Biochemist: The target is a GyrI-like domain-containing protein from Corynebacterium: MSIVISKATVDPMTVVALTGVVPTYEDEPQLWDQMIPLVEGLTPAGDFLCGVIEHSEEYVAHNPKLSVFLPVVEDTQVEPPLELHHFPARECLVADILGPYNQITAAYEELQQYLEAHGLAHRTDGTLAAKSFSLYFNTPEQVDESELRTRVCMPLG

The starting design is a 79-residue minibinder: MSVKEKKLQWKIFFIMEATKDEEERRRKLVKLAIENFEEIKENPKIIRSVLRALGVKPSKSASKEELVEILKKLLKLLS

Modelled complex:
């Protein structure tokens, strides 16, 4: 179990995303459920399985706005409600998490402490590319809980 | 991970993430595994993912042939 904070360049990615407001963070599965029929036939790419964009700058107890996303080949075509996004390379403060997902909250706290301690600032230009996001590299169906790999990314200003 | 492997991992992920009812989830996983058996049997990582999603954790040292036999028996039992 570990959390490692560092500055990193997150490589460019092409993603298909579904954005929605859900009653609580525990309702994120509602977005994945809506995505299923829409992504049939798309060609995956990249080195992660899926991700989530947090639209709020801080924890929201009710009605968080989230985007769930999948990495796809650059020439992918989608129809609404799916969005296609080409994110450029981004300088980020990242938390690399090895082990259970219950470490993610602590990772956000450590990222915030690191920003403050080093005089760094979260990117705030209002674009989707500036929002914090998480990448999931594997699943409990692939590996033991102790081998789960998650990266939480805060784009820097 | 190949495109074919990632597509199957997406399908497993979607079933596990979106299907809350345990019996319905099991039926979807069994259906997926039967319909895609010829592809799944060639990839030990996918076999292991299906088995783990169905609640079976084979030995880390199991061969591909052993994994295929475990999967066959499990699908027969659950179908």
């Amino acid at each position: 179990m570990s959390i490692v904070i560092s500055k990193a360049t997150v490589d460019p990615m092409t993603v298909v995303a579904l954005t929605g407001v859900v009653p609580t963070y525990e309702d994120e599965p509602q977005l994945w459920d809506q995505m299923i029929p829409l992504v049939e036939g798309l060609t995956p790419a990249g080195d992660f399985l899926c991700g989530v964009i947090e639209h709020s700058e801080e924890y929201v107890a009710h009605n968080p706005k989230l985007s769930v996303f999948l990495p796809v080949v650059e020439d992918t075509q989608v129809e609404p409600p799916l969005e296609l996004h080409h994110f450029p390379a981004r300088e980020c403060l990242v938390a690399d998490i090895l082990g259970p997902y219950n470490q993610i909250t602590a990772a956000y706290e450590e990222l915030q402490q690191y920003l403050e301690a080093h005089g760094l600032a979260h990117r705030t230009d209002g674009t989707l590319a500036a929002k914090s996001f998480s990448l999931y590299f594997n699943t409990p169906e692939q590996v033991d809980e102790s081998e789960l790999r998650t990266r939480v990314c805060m784009p820097l200003g | 991970m190949s495109v074919k492997e990632k597509k199957l991992q997406w399908k497993i992920f979607f079933i596990m993430e979106a299907t809350k009812d345990e019996e319905e989830r099991r039926r979807k996983l069994v259906k997926l595994a039967i319909e895609n058996f010829e592809e799944i049997k060639e990839n030990p990582k996918i076999i292991r993912s299906v088995l783990r999603a169905l609640g079976v954790k084979p030995s880390k040292s199991a061969s591909k042939e052993e994994l295929v036999e475990i999967l066959k028996k499990l699908l027969k039992l659950l179908s």

Where do they meet?

Structural biologist: The binder's first helix lies across a largely hydrophobic target surface that includes Trp32, Ile36, Val39, Pro44, Leu49 and Leu70. Its third helix meets the target's polar loop from Pro140 to Asp144. None of these binders has been made or tested, so every structure and outcome is computed.

Biochemist: Does the mutant with binder Phe13 to Val and Glu17 to Val bind more or less avidly than the starting design?

Structural biologist: Far less avidly, by prediction. Phe13 rests against target Trp32, Leu49 and Cys50, whereas the smaller valine touches only Thr139. Val17 keeps target Trp32, adds Pro29 and removes a like-charge pairing with Glu28. Losing the ring is the likelier problem, though the mutations are not separated.

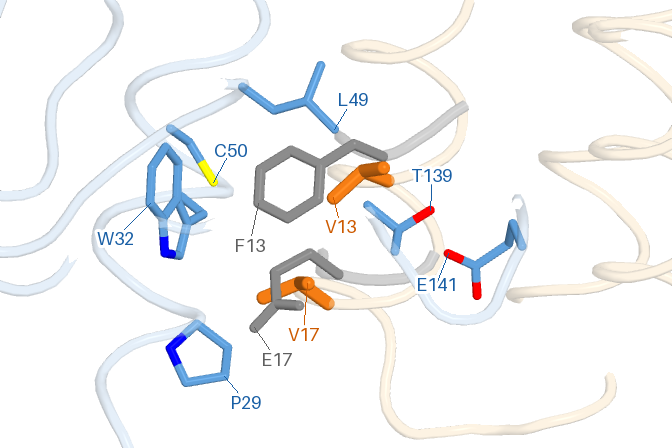
Phe13 to Val and Glu17 to Val near target Trp32, Leu49 and Cys50, with old side chains gray, new ones orange and target residues blue. These views use one predicted model apiece and draw its polar contacts as dashes; the discussion ignores those that don't recur across predictions.

Biochemist: How does Phe14 to Met alter recognition?

Structural biologist: Predicted recognition improves, making this the running best. Methionine keeps the ring's contacts with target Trp32, Ile36, Val39 and Leu70, while binder Trp10 gains target Pro71 and binder Phe13 gains target Thr139. The flexible chain may let its neighbours settle more closely.

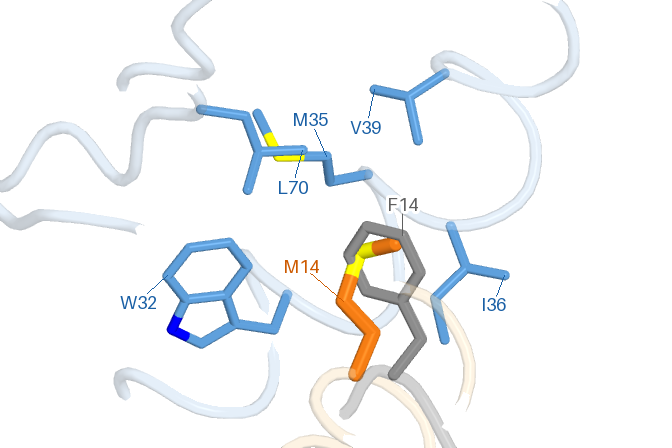
Phe14 to Met among target Trp32, Ile36, Val39 and Leu70.

Biochemist: Would Ile12 to Val with Met16 to Phe be preferred over the running best?

Structural biologist: No, the running best is predicted to bind far better. Both original residues flank target Glu141. Phe16 still does, but the shorter Val12 loses steady contact. Binder Trp10 also shifts, giving up its contact with target Leu49 and its hydrogen bond to that backbone, so the disturbance seems to spread.

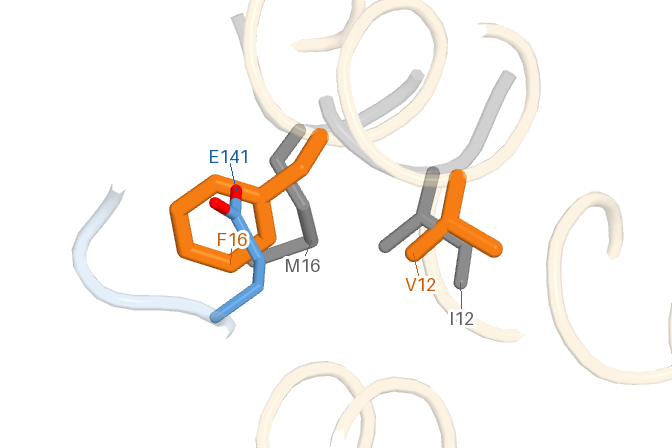
Ile12 to Val and Met16 to Phe beside target Glu141.

Biochemist: Is the mutant with Ala18 to Gly and Thr19 to Ile a stronger or weaker binder?

Structural biologist: Stronger in the prediction, and both mutations carry forward. Ala18 sits against target Trp32 and Asp33, which glycine only grazes. Just past the helix, Thr19 has no steady partner, but isoleucine reaches target Ile36. Glycine may help the chain turn to make that hydrophobic contact, though the credit belongs to the pair.

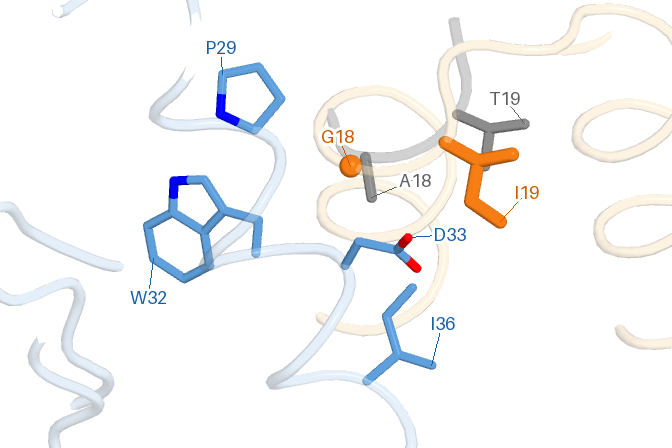
Ala18 to Gly and Thr19 to Ile near target Trp32, Asp33 and Ile36.

Biochemist: Does Trp10 to Tyr with Lys57 to Glu cost us anything?

Structural biologist: Yes, predicted binding drops. Tyrosine keeps target Pro44 and Leu70 but loses Leu49, Pro71 and the backbone hydrogen bond. Glu57 replaces a salt bridge to target Asp144 with like charges side by side. Either could hurt.

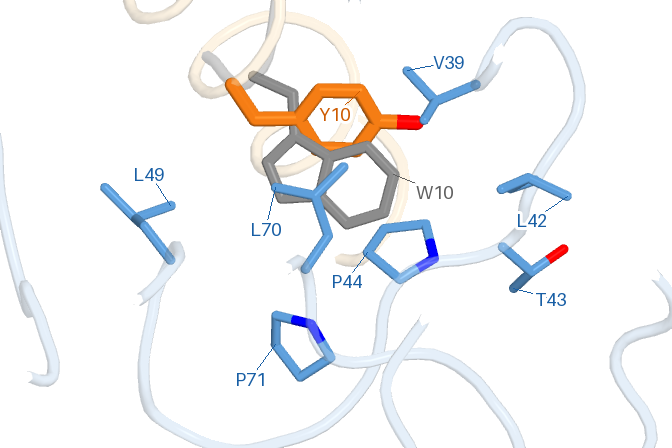
Trp10 to Tyr near target Pro44, Leu49, Leu70 and Pro71.

Biochemist: Say what Lys7 to Thr with Gly18 to Ser does to the interaction.

Structural biologist: It loosens the modelled interaction greatly. Lysine's long chain lies against target Pro44, which threonine scarcely reaches. Ser18 meets target Trp32 and Asp33, but binder Ile19 leaves target Ile36 and binder Met14 leaves target Met35. A side chain at 18 may displace these hydrophobic neighbours.

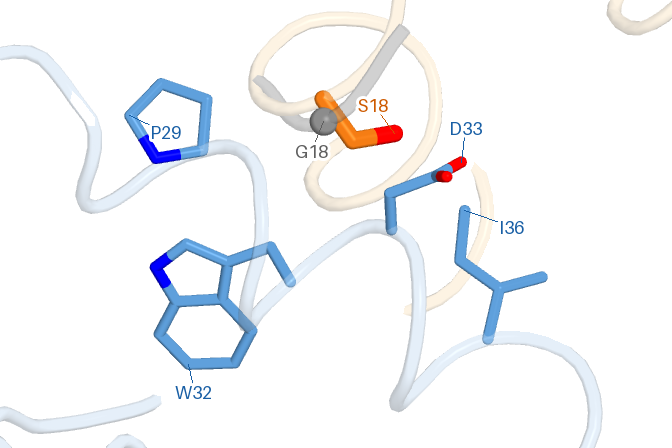
Gly18 to Ser near target Trp32, Asp33 and Ile36.

Biochemist: Does Gln9 to Phe bind more or less avidly than the running best?

Structural biologist: It is expected to bind less avidly. Both side chains touch target Gln142, so the contacts don't explain the drop. A hydrophobic ring may simply suit this polar partner poorly.

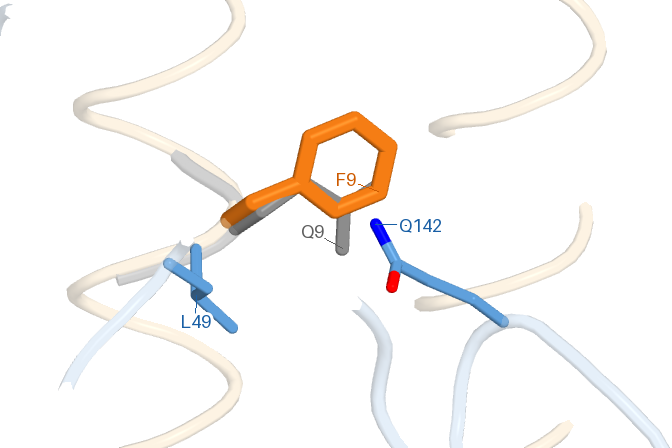
Gln9 to Phe near target Leu49 and Gln142.

Biochemist: How does Ala53 to Arg alter recognition?

Structural biologist: Predicted recognition worsens sharply. Ala53, on the third helix, just brushes target Glu141, so a positive charge might look attractive. Yet the mutant cannot be placed reliably on the target. Arginine may be too bulky here, but there are no trustworthy contacts to check.

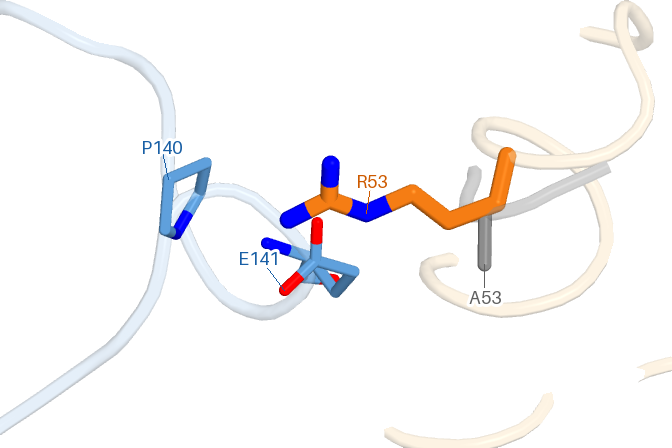
Ala53 to Arg near target Pro140 and Glu141, with the mutant laid onto the earlier design's pose.

Biochemist: Would Val3 to Met with Trp10 to Phe be preferred?

Structural biologist: No, the prediction strongly favors the running best. Position 3 trades target Pro44 for Thr43. Phe10 keeps target Leu49 and Leu70 and gains Trp32, but loses Pro44, Pro71 and the hydrogen bond, having no ring NH to donate. Binder Phe13 and Met14 shed contacts too, suggesting a poorer fit along the helix.

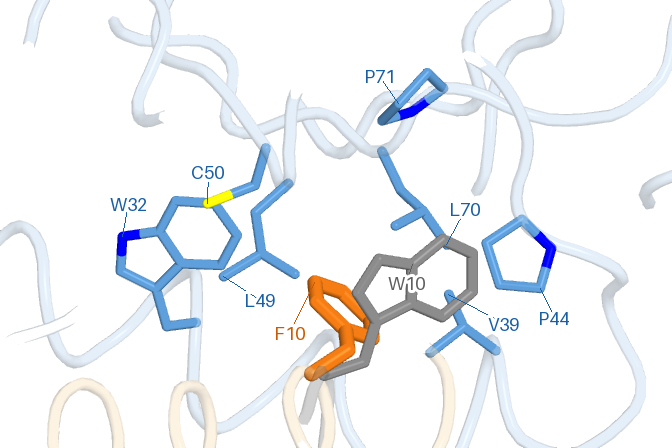
Trp10 to Phe among target Trp32, Pro44, Leu49, Leu70 and Pro71.

Biochemist: Is Met14 to Ile with Glu17 to Pro stronger or weaker?

Structural biologist: Much weaker, as computed. Ile14 exchanges target Met35 and Val39 for Leu49 and Cys50. Pro17 leaves target Trp32 for Tyr101 and Tyr136, outside the original site, and binder Trp10 loses its hydrogen bond. Proline and a beta-branched residue both suit a helix poorly, so they may distort or reposition it.

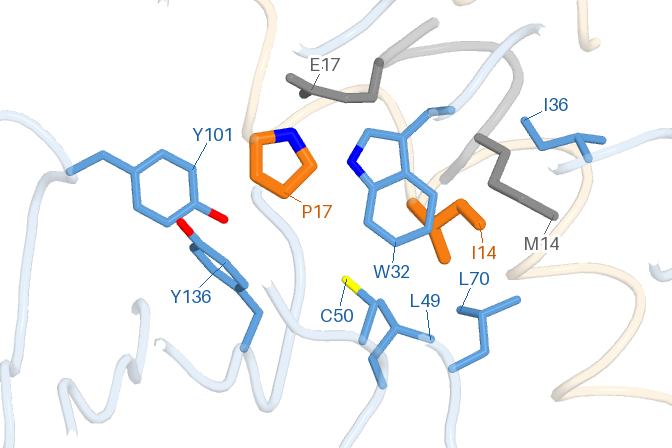
Met14 to Ile and Glu17 to Pro with target Trp32, Leu49, Tyr101 and Tyr136.

Biochemist: Does Val3 to Pro with Lys11 to Leu cost us anything?

Structural biologist: No, it gains predicted binding and becomes the running best. Pro3 makes only glancing contact with target Pro44, but proline is usually tolerated in a helix's first turn. Leu11 trades a salt bridge to target Glu40 for contact with Val39. Binder Lys7 gains a hydrogen bond to the backbone of target Leu42, and binder Trp10 now touches that residue, though binder Met14 leaves target Leu70. The added hydrophobic contact plausibly outweighs the salt bridge, but neither mutation is seen alone.

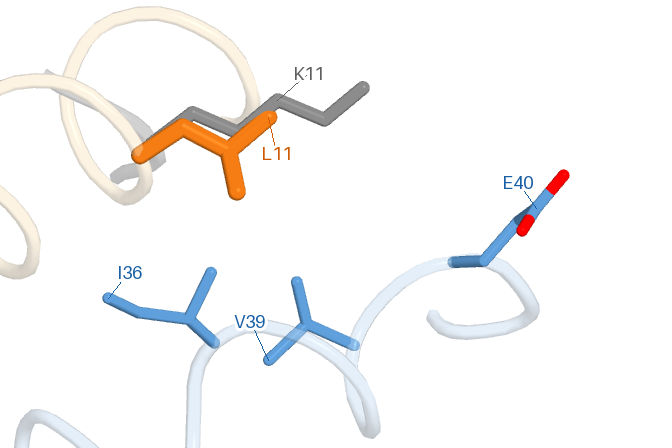
Lys11 to Leu near target Ile36, Val39 and Glu40.

Biochemist: Say what Met14 to Phe with Gly18 to Ser does.

Structural biologist: It loosens the predicted interaction. The ring reaches target Leu70 but loses Val39. Ser18 hydrogen-bonds to target Asp33, yet binder Ile19 loses target Ile36, as in the earlier Ser18 mutant. The new bond apparently does not offset the changes around it.

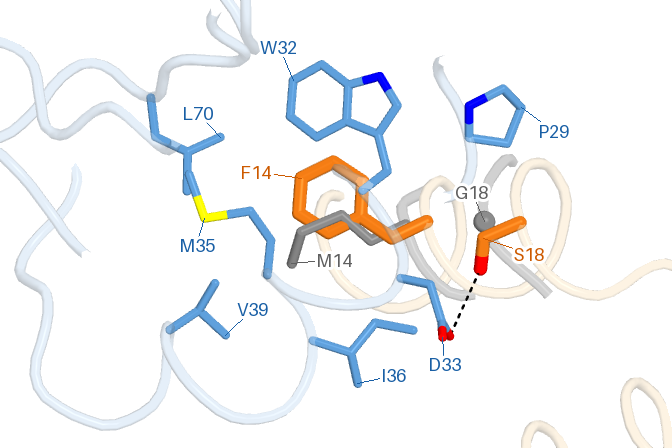
Met14 to Phe and Gly18 to Ser near target Asp33, Ile36, Val39 and Leu70.

Biochemist: Does Phe13 to Ile with Ser49 to Arg bind more or less avidly?

Structural biologist: Far less avidly, the prediction says, and its placement is too uncertain to read new contacts. The mutations remove the ring that meets target Trp32, Leu49, Cys50 and Thr139, and the small serine that hydrogen-bonds to the backbone of target Glu141. Both parts of the interface may suffer.

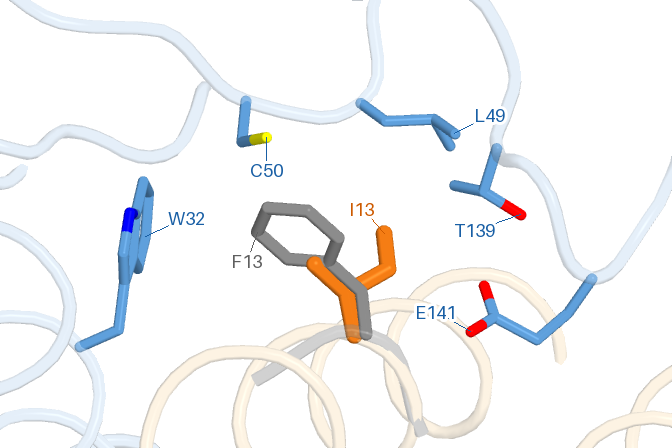
Phe13 to Ile near target Trp32, Leu49, Cys50 and Thr139.

Biochemist: How does Trp10 to Tyr alone alter recognition?

Structural biologist: Modelled recognition worsens. Tyrosine keeps target Pro44, Leu49 and Leu70 and gains Val39, but loses Leu42, Pro71 and the hydrogen bond to the Leu49 backbone. Binder Leu11 also loses target Val39. This isolates position 10, where tryptophan's broad ring and NH donor appear to fit better.

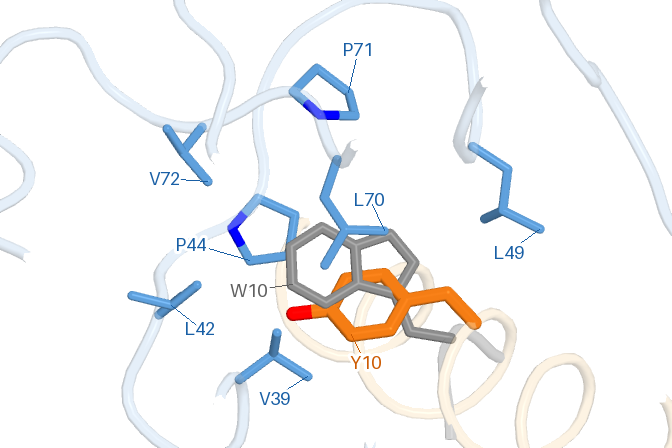
Trp10 to Tyr among target Val39, Leu42, Pro44, Leu49 and Pro71.

Biochemist: Would Gln9 to Met with Trp10 to Arg be preferred?

Structural biologist: No, the running best is expected to bind far better. Met9 still touches target Gln142. Arg10 hydrogen-bonds to the backbone of target Leu42 but abandons Leu49 and Pro71, and binder Lys6 loses its bonds to the target backbone. A charge in this hydrophobic pocket is the likelier culprit.

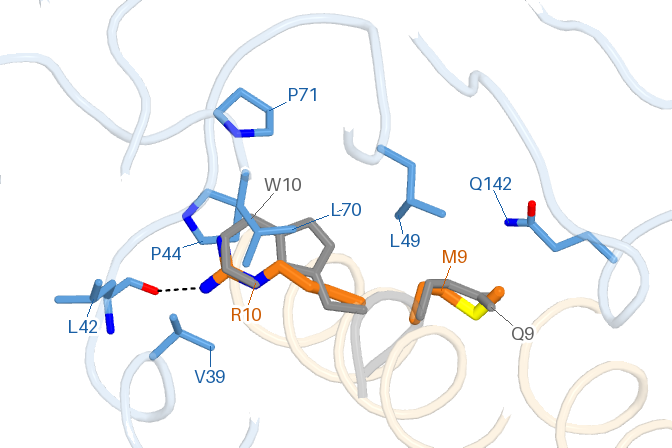
Gln9 to Met and Trp10 to Arg near target Leu42, Leu49, Pro71 and Gln142.

Biochemist: Is Lys7 to Gln with Ile19 to Leu stronger or weaker?

Structural biologist: Weaker, by prediction. Gln7 keeps the contact with target Pro44 and the bond to the Leu42 backbone, but loses the one to the Glu40 backbone. Leu19 only skims target Ile36, where isoleucine sits snugly. Reach and shape may matter even in conservative swaps.

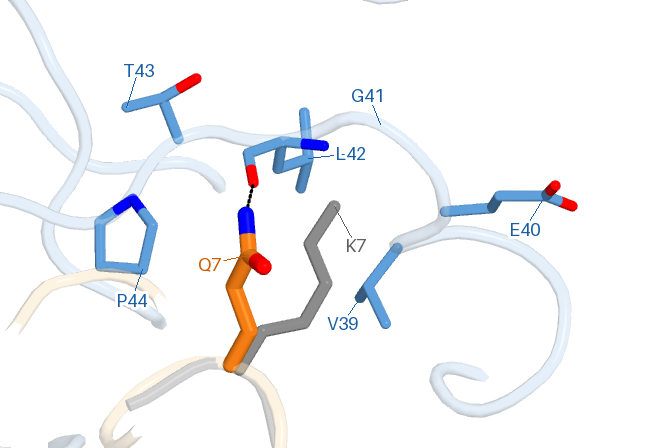
Lys7 to Gln near target Glu40, Leu42 and Pro44.

Biochemist: Does Lys6 to Ala with Gln9 to Glu cost us anything?

Structural biologist: No, predicted binding holds about level, and the running best stays. Ala6 keeps target Pro44 but loses Leu49 and the hydrogen bonds to the Ala45, Gly46 and Phe48 backbone. Glu9 gains a hydrogen bond to target Gln142. Either that compensates, or the lysine's bonds are worth less than they look.

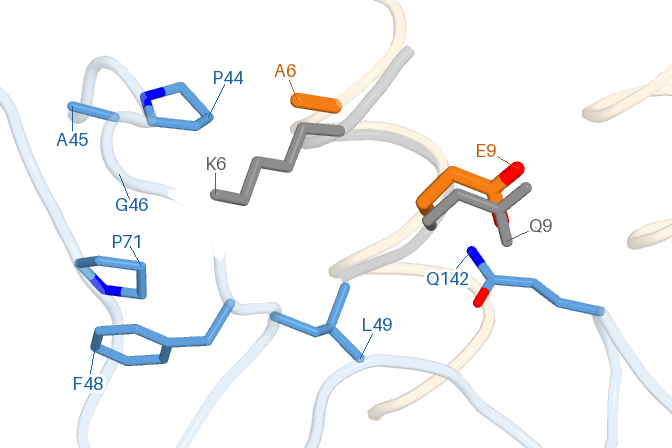
Lys6 to Ala and Gln9 to Glu near target Pro44, Ala45, Gly46, Phe48 and Gln142.

Biochemist: Which design is best overall?

Structural biologist: The one carrying Val3 to Pro, Lys11 to Leu, Phe14 to Met, Ala18 to Gly and Thr19 to Ile. It is predicted to bind far better than the start, with a confidently modelled interface.

Its sequence is: MSPKEKKLQWLIFMIMEGIKDEEERRRKLVKLAIENFEEIKENPKIIRSVLRALGVKPSKSASKEELVEILKKLLKLLS

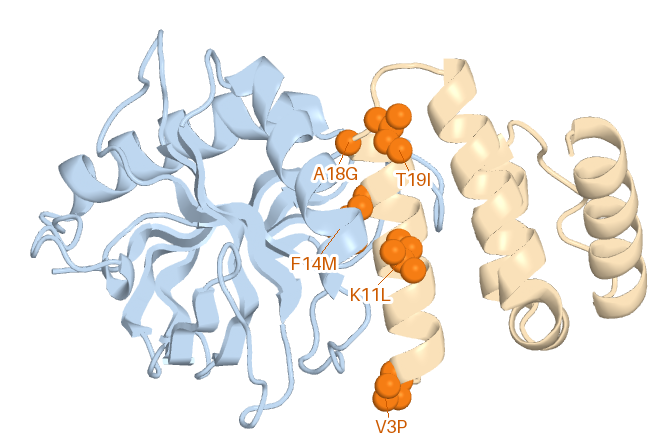
The final complex, with the target pale blue, the binder pale orange and side chains that differ from the start as orange spheres.

Biochemist: So what does this target want from a binder?

Structural biologist: The predictions favor a hydrophobic face on the first helix. Binder Trp10 fills the pocket around target Pro44, Leu49 and Leu70 and bonds to its backbone, and flexible Met14 suits the patch around target Trp32, Ile36 and Val39. Single mutations support both. Paired mutations suggest keeping aromatic Phe13, Leu11 against target Val39, Gly18 with Ile19 against target Ile36, and long Lys7 reaching the target backbone.

At the target's polar loop, they favor a polar binder residue at 9, Ile12 and Met16 beside target Glu141, and small residues at binder 49 and 53. Binder Arg52, never varied, and Lys57 supply positive charge to target Asp144. Binder Lys6 appears replaceable, at least alongside Glu9.

The predictions argue against smaller rings or charge at binder 10, branched replacements at 13, serine at 18, proline well inside the helix, arginine at 53 and negative charge facing target Asp144.